# Substitutions in an antibody Fv against bacterial thioredoxin

Target, bacterial thioredoxin: MTDTQQIITLNQDNFDSTISQGVTLVDFYADWCGPCRMLTPVLEEIVKVMAGKLRVGKVDIDANQKIAGTFSVTSVPTMILFKDGKEVNRLVGLRDLDGLKQFVSTVI

Starting Fv, numbered sequentially along each chain: VH: EVQLVESGGGLVQPGGSLRLSCAASGFTLSYNEIHWVRQAPGKGLEWVARINLYDGSTRYADSVKGRFTISADTSKNTAYLQMNSLRAEDTAVYYCSRWLLDINIGLDVWGQGTLVTVSS VL: DIQMTQSPSSLSASVGDRVTITCRASQDIKRALAWYQQKPGKAPKLLIYSASSLQSGVPSRFSGSRSGTDFTLTISSLQPEDFATYYCQQYYSSPLTFGQGTKVEIK

Structure prediction before any mutation:
């Protein structure tokens, strides 16, 4: 199994299986969201730094309204941390790398 | 308490200049956007300009592009709108407003407005 | 530019009435729509963002919805303090644009 150093694009087909085991950070975003674009390089870095300990996925809330609704995502960006398929924490709004490291360290 | 306070409005003749200030208190300008929105007497709201304090980028409405310049001085926690080549149609109450960059929710804090009157 | 067409331009209603204001975008803006309330002599106040999300401190009688490019602000039971002008605003793309406003008057 290859360790991915890429953010996984999540949709209805792969969301449940992706979050089902281990620790997964999921970024809920929209194309019209400026702060979401600013978050992308931070997520790309956390993927590298936490390789093997953390999977990182992203969900377009406009293309995946059911998933966004299930988790009551009302603003973007919203990052949800899953452990073994269950939400264990969430963080609303743009963060820098140190802030995001601190957030994920609550579980890892 | 989070506040924005505009100042610098007044009466100016066509072709003249004014500089508006937007002083922030209760939060720092860093990691925010500051927007200017104007309202002509008896009319609706018109977006004018914004500055993104995270990356320094600016955007302007076509009606003001080339005449107005938005800037900020983070050491004074203040944003500015330099208005040059003023026209009668620029007459309005000018509001500054905050857009939180950590949450993409629009303009959540507004100042009280400052009146700019352009007449000969 | 994205044009926001708001209707009606004004309405009169009684305390307790259900009030509905609509806003139509000239193109798809997804959920990038906000609603503002403005009372005479005051700055606008954010009510709703992302089409349907209630801003903190805003009474639950306010709600927003979206159907395609049609957006609706609803006040479920009008109160005396709701006498104001309401604006929709798209933030899907620059320039940001507002609807022309809807004045709500108490009968």

Every structure here, and every gain, loss or tie in binding, is a computational estimate rather than a measurement.

## Candidate 1

Heavy-chain Ile103, in CDR-H3, rests against the target's Val92. True or false: the Ile103Leu variant and the starting design are predicted to bind about equally?

False; the variant is predicted to bind far worse, with no reliable bound structure. Leucine is just as hydrophobic but branches farther from the backbone, so shape may matter here.

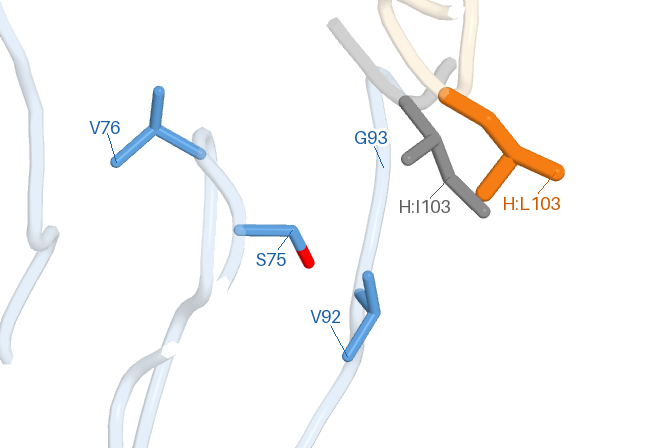
Heavy-chain Ile103Leu near Ser75, Val76, Val92 and Gly93, with the old side chain gray, the new one orange and target residues blue. Dashes in these pictures mark polar contacts in a single prediction; a bond that most other predictions lack is treated as absent in the text.

## Candidate 2

Light-chain Tyr91, in CDR-L3, lies against the target's Trp32. Does Tyr91Asn make the modelled binder stickier?

Yes, it is predicted to be stickier and becomes the running best. Asn91 only grazes Trp32, while heavy-chain Asp102 trades packing against the target's Leu94 for an added hydrogen bond to its backbone. Removing the ring may let neighboring loops settle differently.

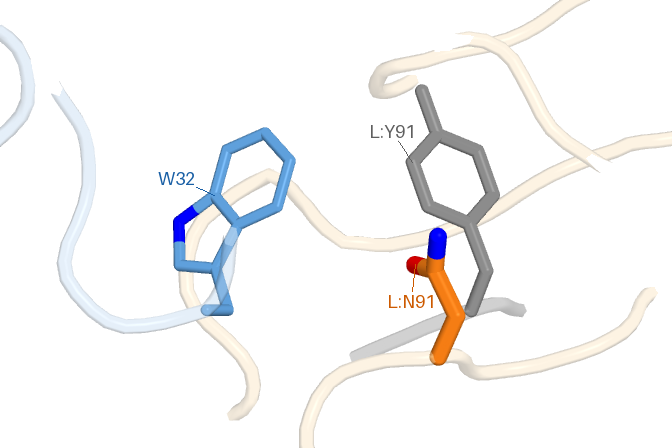
Light-chain Tyr91Asn beside the target's Trp32.

## Candidate 3

Light-chain Ala32, in CDR-L1, also touches the target's Trp32. Does Ala32Met sacrifice predicted binding strength?

Yes, a great deal, and the model cannot place the binder with confidence. Alanine's methyl group probably fills a space too tight for methionine.

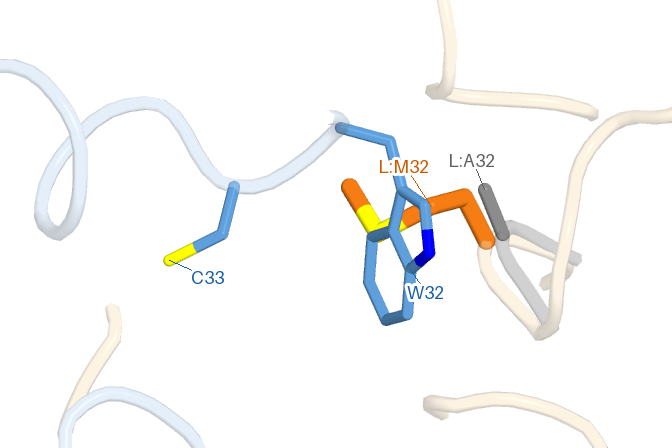
Light-chain Ala32Met, overlaid on the earlier pose, with the target's Trp32 and Cys33.

## Candidate 4

Heavy-chain Asn104, in CDR-H3, contacts the target's Trp32, Cys33 and Pro35 and shares a backbone hydrogen bond with Val76. After Asn104Ser, is binding expected to be more or less avid?

Less avid, the prediction suggests. Ser104 keeps the backbone bond and Cys33 but gives up Trp32 and Pro35, and heavy-chain Asp102 loses its added bond to the target's Leu94. Serine seems too small to cover this patch.

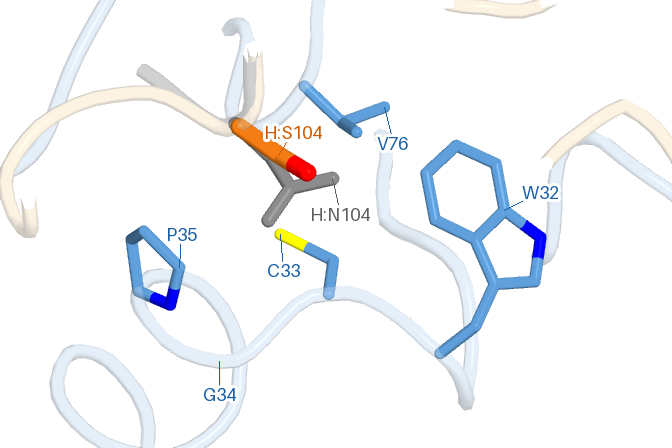
Heavy-chain Asn104Ser near the target's Trp32, Cys33, Pro35 and Val76.

## Candidate 5

Heavy-chain Ile103 meets the target's Val92. Is the Ile103Thr variant worth synthesizing if the goal is tighter binding?

No, it is predicted to bind far worse, and its placement is uncertain. Threonine keeps the branch next to the backbone but brings a hydroxyl, which likely suits this nonpolar contact poorly.

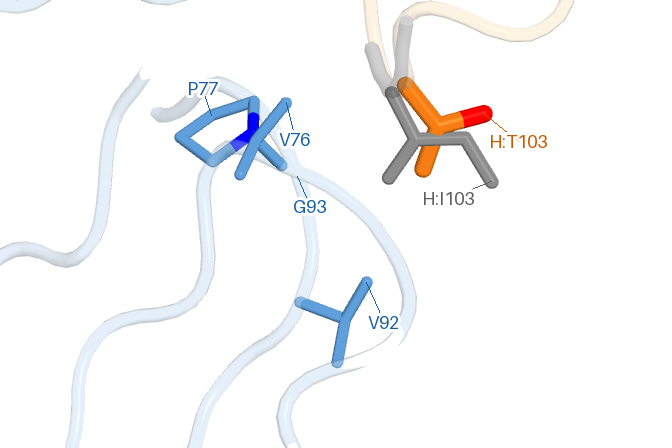
Heavy-chain Ile103Thr near the target's Val76, Pro77, Val92 and Gly93.

## Candidate 6

Heavy-chain Leu101, in CDR-H3, leans on the target's Pro35 and Met38. Light-chain Arg31, in CDR-L1, forms a salt bridge with the target's Asp62, touches Ile61 and hydrogen-bonds to its backbone. How do Leu101Gly and Arg31Tyr together affect complex formation?

It is predicted to be strongly disfavored, and no dependable arrangement emerges. Glycine removes a hydrophobic side chain and may loosen the loop, while tyrosine removes a charge. Either could contribute.

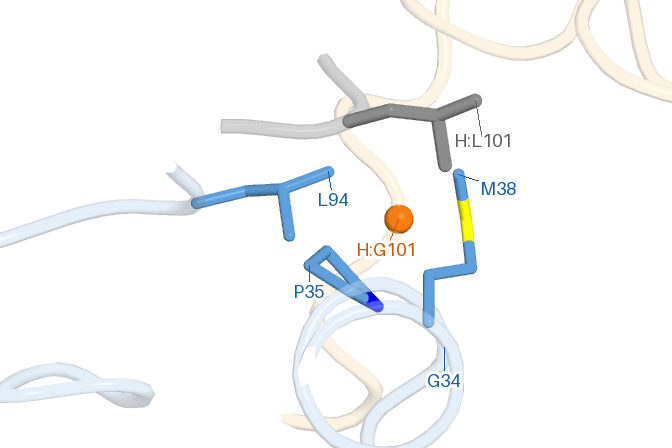
Heavy-chain Leu101Gly, overlaid on the earlier pose, with the target's Pro35, Met38 and Leu94.

## Candidate 7

Heavy-chain Asp102, in CDR-H3, hydrogen-bonds to the backbone of the target's Leu94 and forms a salt bridge with Arg95. Light-chain Ala32 touches the target's Trp32. True or false: a variant with Asp102Arg and Ala32Leu is predicted to bind about as well as the running best?

False; predicted binding is far worse, with no trustworthy docking. Arginine could repel the target's Arg95, and leucine could crowd its Trp32, but the effects cannot be separated.

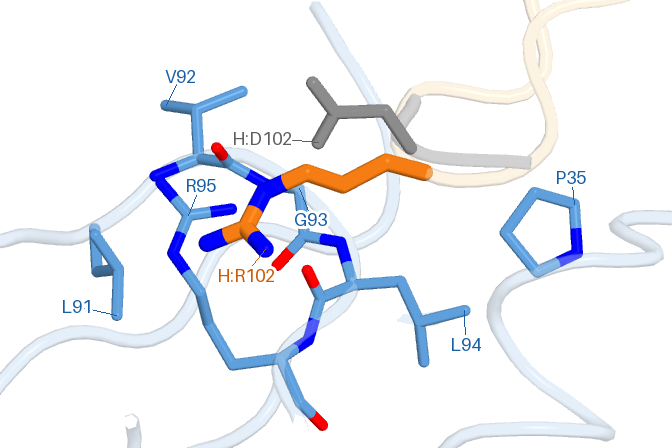
Heavy-chain Asp102Arg, overlaid on the earlier pose, with the target's Gly93, Leu94 and Arg95.

## Candidate 8

Light-chain Ala32 and Tyr92, the latter in CDR-L3, both contact the target's Trp32. Do Ala32Leu and Tyr92Lys make the modelled binder stickier?

No, it is predicted to be much less sticky, and the binding mode is unresolved. The pair adds bulk at one contact and replaces a ring with a flexible, charged chain at the other. Either might spoil the fit around the tryptophan.

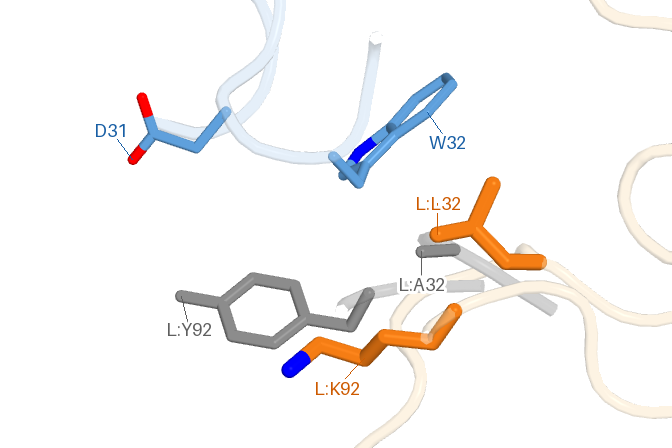
Light-chain Ala32Leu and Tyr92Lys with the target's Asp31 and Trp32.

## Candidate 9

Light-chain Tyr92 sets its ring against the target's Trp32. Does Tyr92Trp alone sacrifice predicted binding strength?

Yes, heavily, and the model settles on no convincing complex. Being aromatic is apparently not enough, and the larger indole may not fit where tyrosine does.

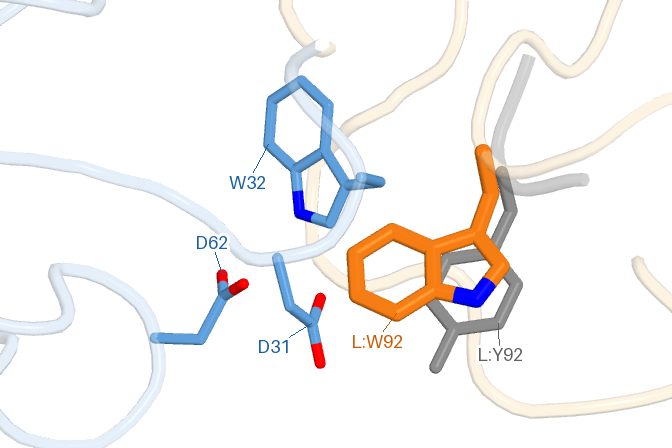
Light-chain Tyr92Trp, overlaid on the earlier pose, with the target's Asp31, Trp32 and Asp62.

## Candidate 10

Heavy-chain Ile103 contacts the target's Val92, and light-chain Tyr92 contacts the target's Trp32. After Ile103Val and Tyr92Asn, is binding expected to be more or less avid?

Apparently neither; predicted binding is about unchanged, and the running best stands. Val103 still reaches the target's Val92, plausibly because it shares isoleucine's branching and nonpolar character. Asn92 only brushes the tryptophan. The tie could hide opposing effects.

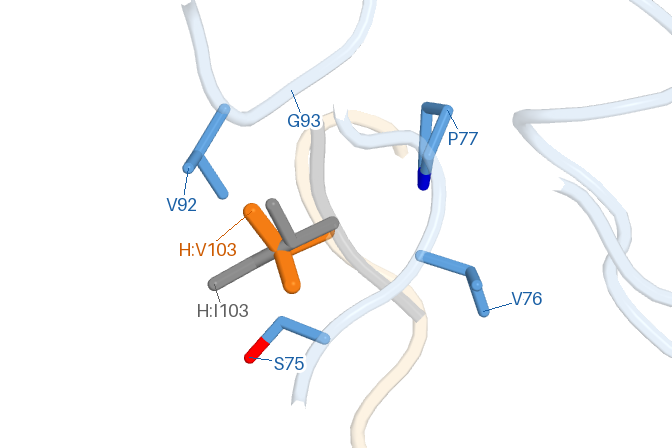
Heavy-chain Ile103Val near the target's Ser75, Val76, Val92 and Gly93.

## Candidate 11

Heavy-chain Asp102 makes polar contacts with the target's Leu94 and Arg95, and light-chain Ala32 sits against the target's Trp32. Is a variant with Asp102Phe and Ala32Lys worth synthesizing for tighter binding?

No, it is expected to bind far worse and cannot be positioned reliably. Phenylalanine cannot form a salt bridge, and lysine is much longer than alanine. Either may be responsible, though every enlargement of light-chain Ala32 so far accompanies a steep decline.

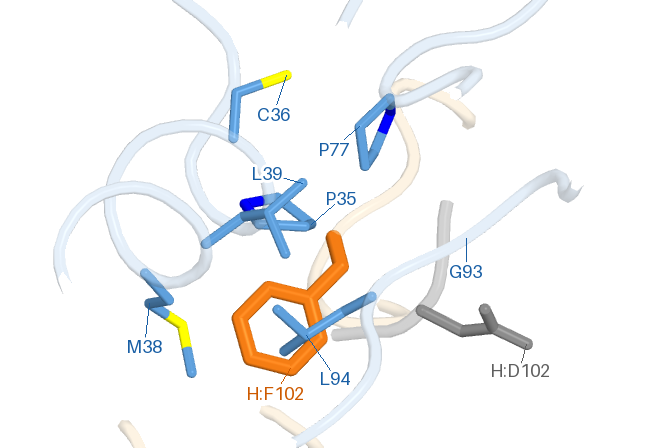
Heavy-chain Asp102Phe, overlaid on the earlier pose, with the target's Pro35, Met38, Pro77 and Leu94.

## Candidate 12

Heavy-chain Ile103 touches the target's Val92, while heavy-chain Asn104 meets Trp32, Cys33, Pro35 and the Val76 backbone. What do Ile103Leu and Asn104Tyr do to complex formation?

It is predicted to be strongly disfavored. Yet Tyr104 keeps asparagine's contacts and Leu103 touches both Val92 and Ser75, although light-chain Lys30 leaves the target's Asp62. These contacts hardly explain the drop. Leucine is the natural suspect, given its result alone, but tyrosine may contribute.

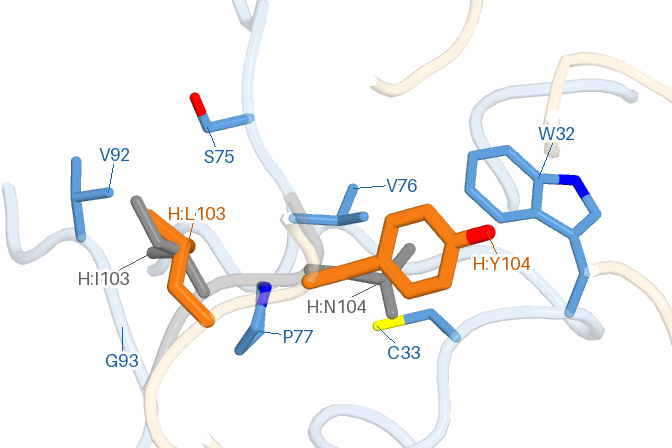
Heavy-chain Ile103Leu and Asn104Tyr with the target's Trp32, Cys33, Ser75, Val76 and Val92.

## Candidate 13

Heavy-chain Leu101 covers the target's Pro35 and Met38. True or false: the Leu101Tyr variant and the running best are predicted to bind about equally?

False; the variant is predicted to bind better and becomes the running best. Tyr101 rests on the target's Leu94 instead, and heavy-chain Ile103 gains contact with the target's Ser75. Heavy-chain Asp102 loses its added bond to Leu94, so that bond seems dispensable. A broad ring against the nonpolar leucine may more than compensate.

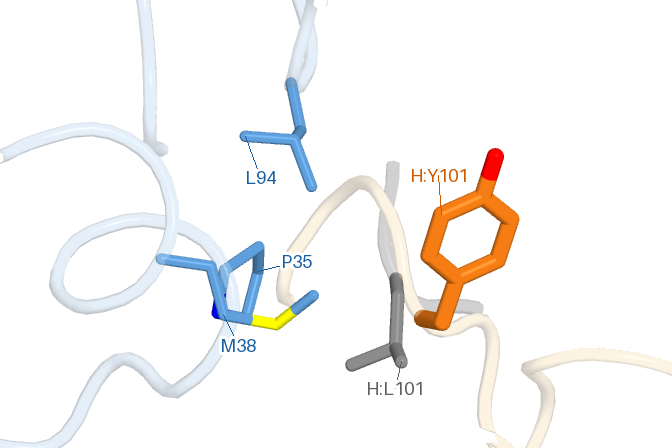
Heavy-chain Leu101Tyr with the target's Pro35, Met38 and Leu94.

## Candidate 14

Light-chain Tyr92 still lies against the target's Trp32. Does Tyr92Asn on its own make the modelled binder stickier?

No, it is predicted to be far less sticky. Asn92 hardly reaches the tryptophan. Light-chain Lys30 gains a salt bridge with the target's Asp31, and light-chain Arg31 gains packing and a hydrogen bond at the target's Ile61, but these seem not to replace the ring. Candidate 10 tolerates this substitution with heavy-chain Val103 and Leu101, so its cost appears to depend on context.

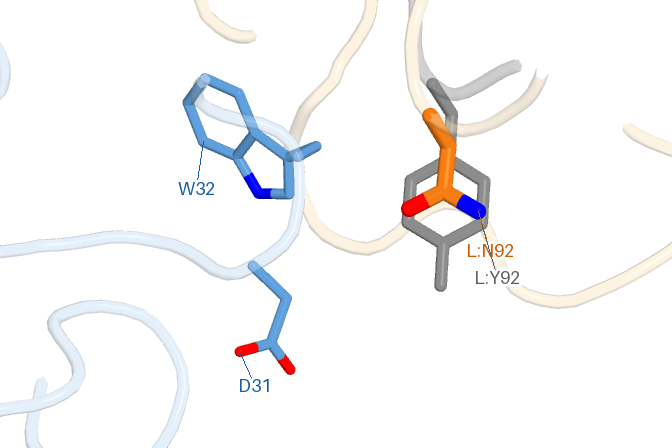
Light-chain Tyr92Asn with the target's Asp31 and Trp32.

## Candidate 15

Light-chain Tyr49, a framework residue, hydrogen-bonds to the target's Ser75. Does Tyr49Pro sacrifice predicted binding strength?

Yes, severely. Pro49 makes no lasting contact, light-chain Ser53 loses its bond to the target's Thr74 backbone, and heavy-chain Asn104 leaves the target's Pro35. New packing by heavy-chain Asp102 and light-chain Arg31 does not offset this. Proline lacks the hydroxyl and probably also distorts the approach to CDR-L2.

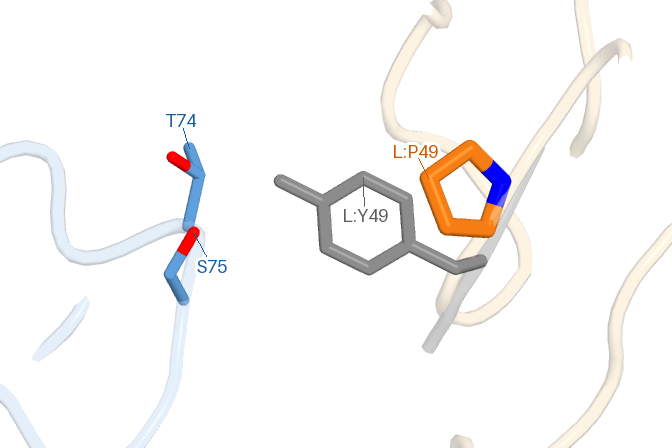
Light-chain Tyr49Pro with the target's Thr74 and Ser75.

## Candidate 16

Heavy-chain Asn104 contacts the target's Trp32, Cys33, Pro35 and Val76 backbone. Light-chain Arg31 now only skims the target's Trp32, Asp62 and Gln65. After Asn104Phe and Arg31Tyr, is binding expected to be more or less avid?

More avid, by prediction, and both substitutions carry forward. Phe104 keeps Trp32, Cys33 and the backbone bond, though not Pro35, while Tyr31 settles against Asp62 and Gln65. The rings may offer fuller packing, but neither is tested alone. This result does shift suspicion in candidate 6 toward the glycine.

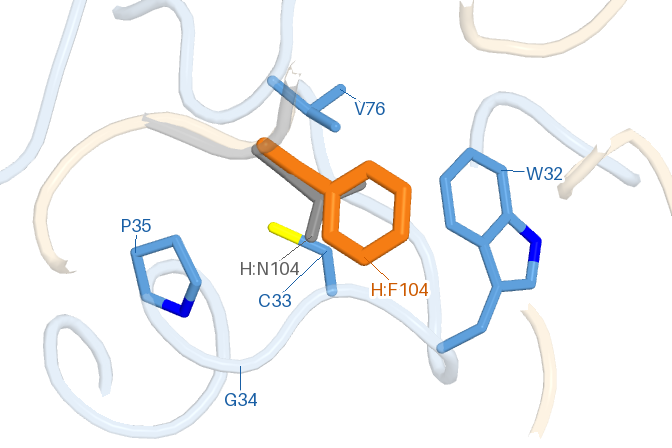
Heavy-chain Asn104Phe near the target's Trp32, Cys33, Pro35 and Val76.

## What thioredoxin wants from a binder

Candidate 16 is the overall best, combining heavy-chain Leu101Tyr and Asn104Phe with light-chain Arg31Tyr and Tyr91Asn. Its interface is modelled with confidence, and it is predicted to bind far better than the starting design.

Final sequence: VH: EVQLVESGGGLVQPGGSLRLSCAASGFTLSYNEIHWVRQAPGKGLEWVARINLYDGSTRYADSVKGRFTISADTSKNTAYLQMNSLRAEDTAVYYCSRWLYDIFIGLDVWGQGTLVTVSS VL: DIQMTQSPSSLSASVGDRVTITCRASQDIKYALAWYQQKPGKAPKLLIYSASSLQSGVPSRFSGSRSGTDFTLTISSLQPEDFATYYCQQNYSSPLTFGQGTKVEIK

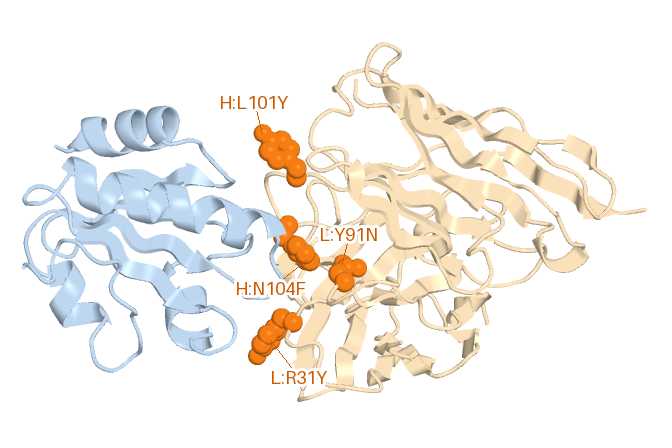
The final complex, with the target pale blue, the binder pale orange and side chains that differ from the start as orange spheres.

On the heavy chain, the predictions favor tyrosine at 101 against the target's Leu94, and a nonpolar, beta-branched residue at 103 against the target's Val92. Positions 102 and 104 make backbone hydrogen bonds to the target's Leu94 and Val76. Aspartate is the safest choice at 102, although its replacements appear only in pairs. Phenylalanine at 104 is favored in combination with light-chain Tyr31. Heavy-chain Tyr54 stays on the target's Met38, untested.

On the light chain, they favor surrounding the target's Trp32 with Lys30, a small Ala32 and Tyr92, with asparagine rather than tyrosine at 91. Light-chain Tyr31 covers the target's Asp62 and Gln65, while light-chain Tyr49 and Ser53 supply hydrogen bonds to the target's Ser75 and Thr74.

The predictions argue against leucine or threonine at heavy-chain 103 and serine at 104. On the light chain, they discourage bulk at 32, proline at 49, and either tryptophan or an unaccompanied asparagine at 92.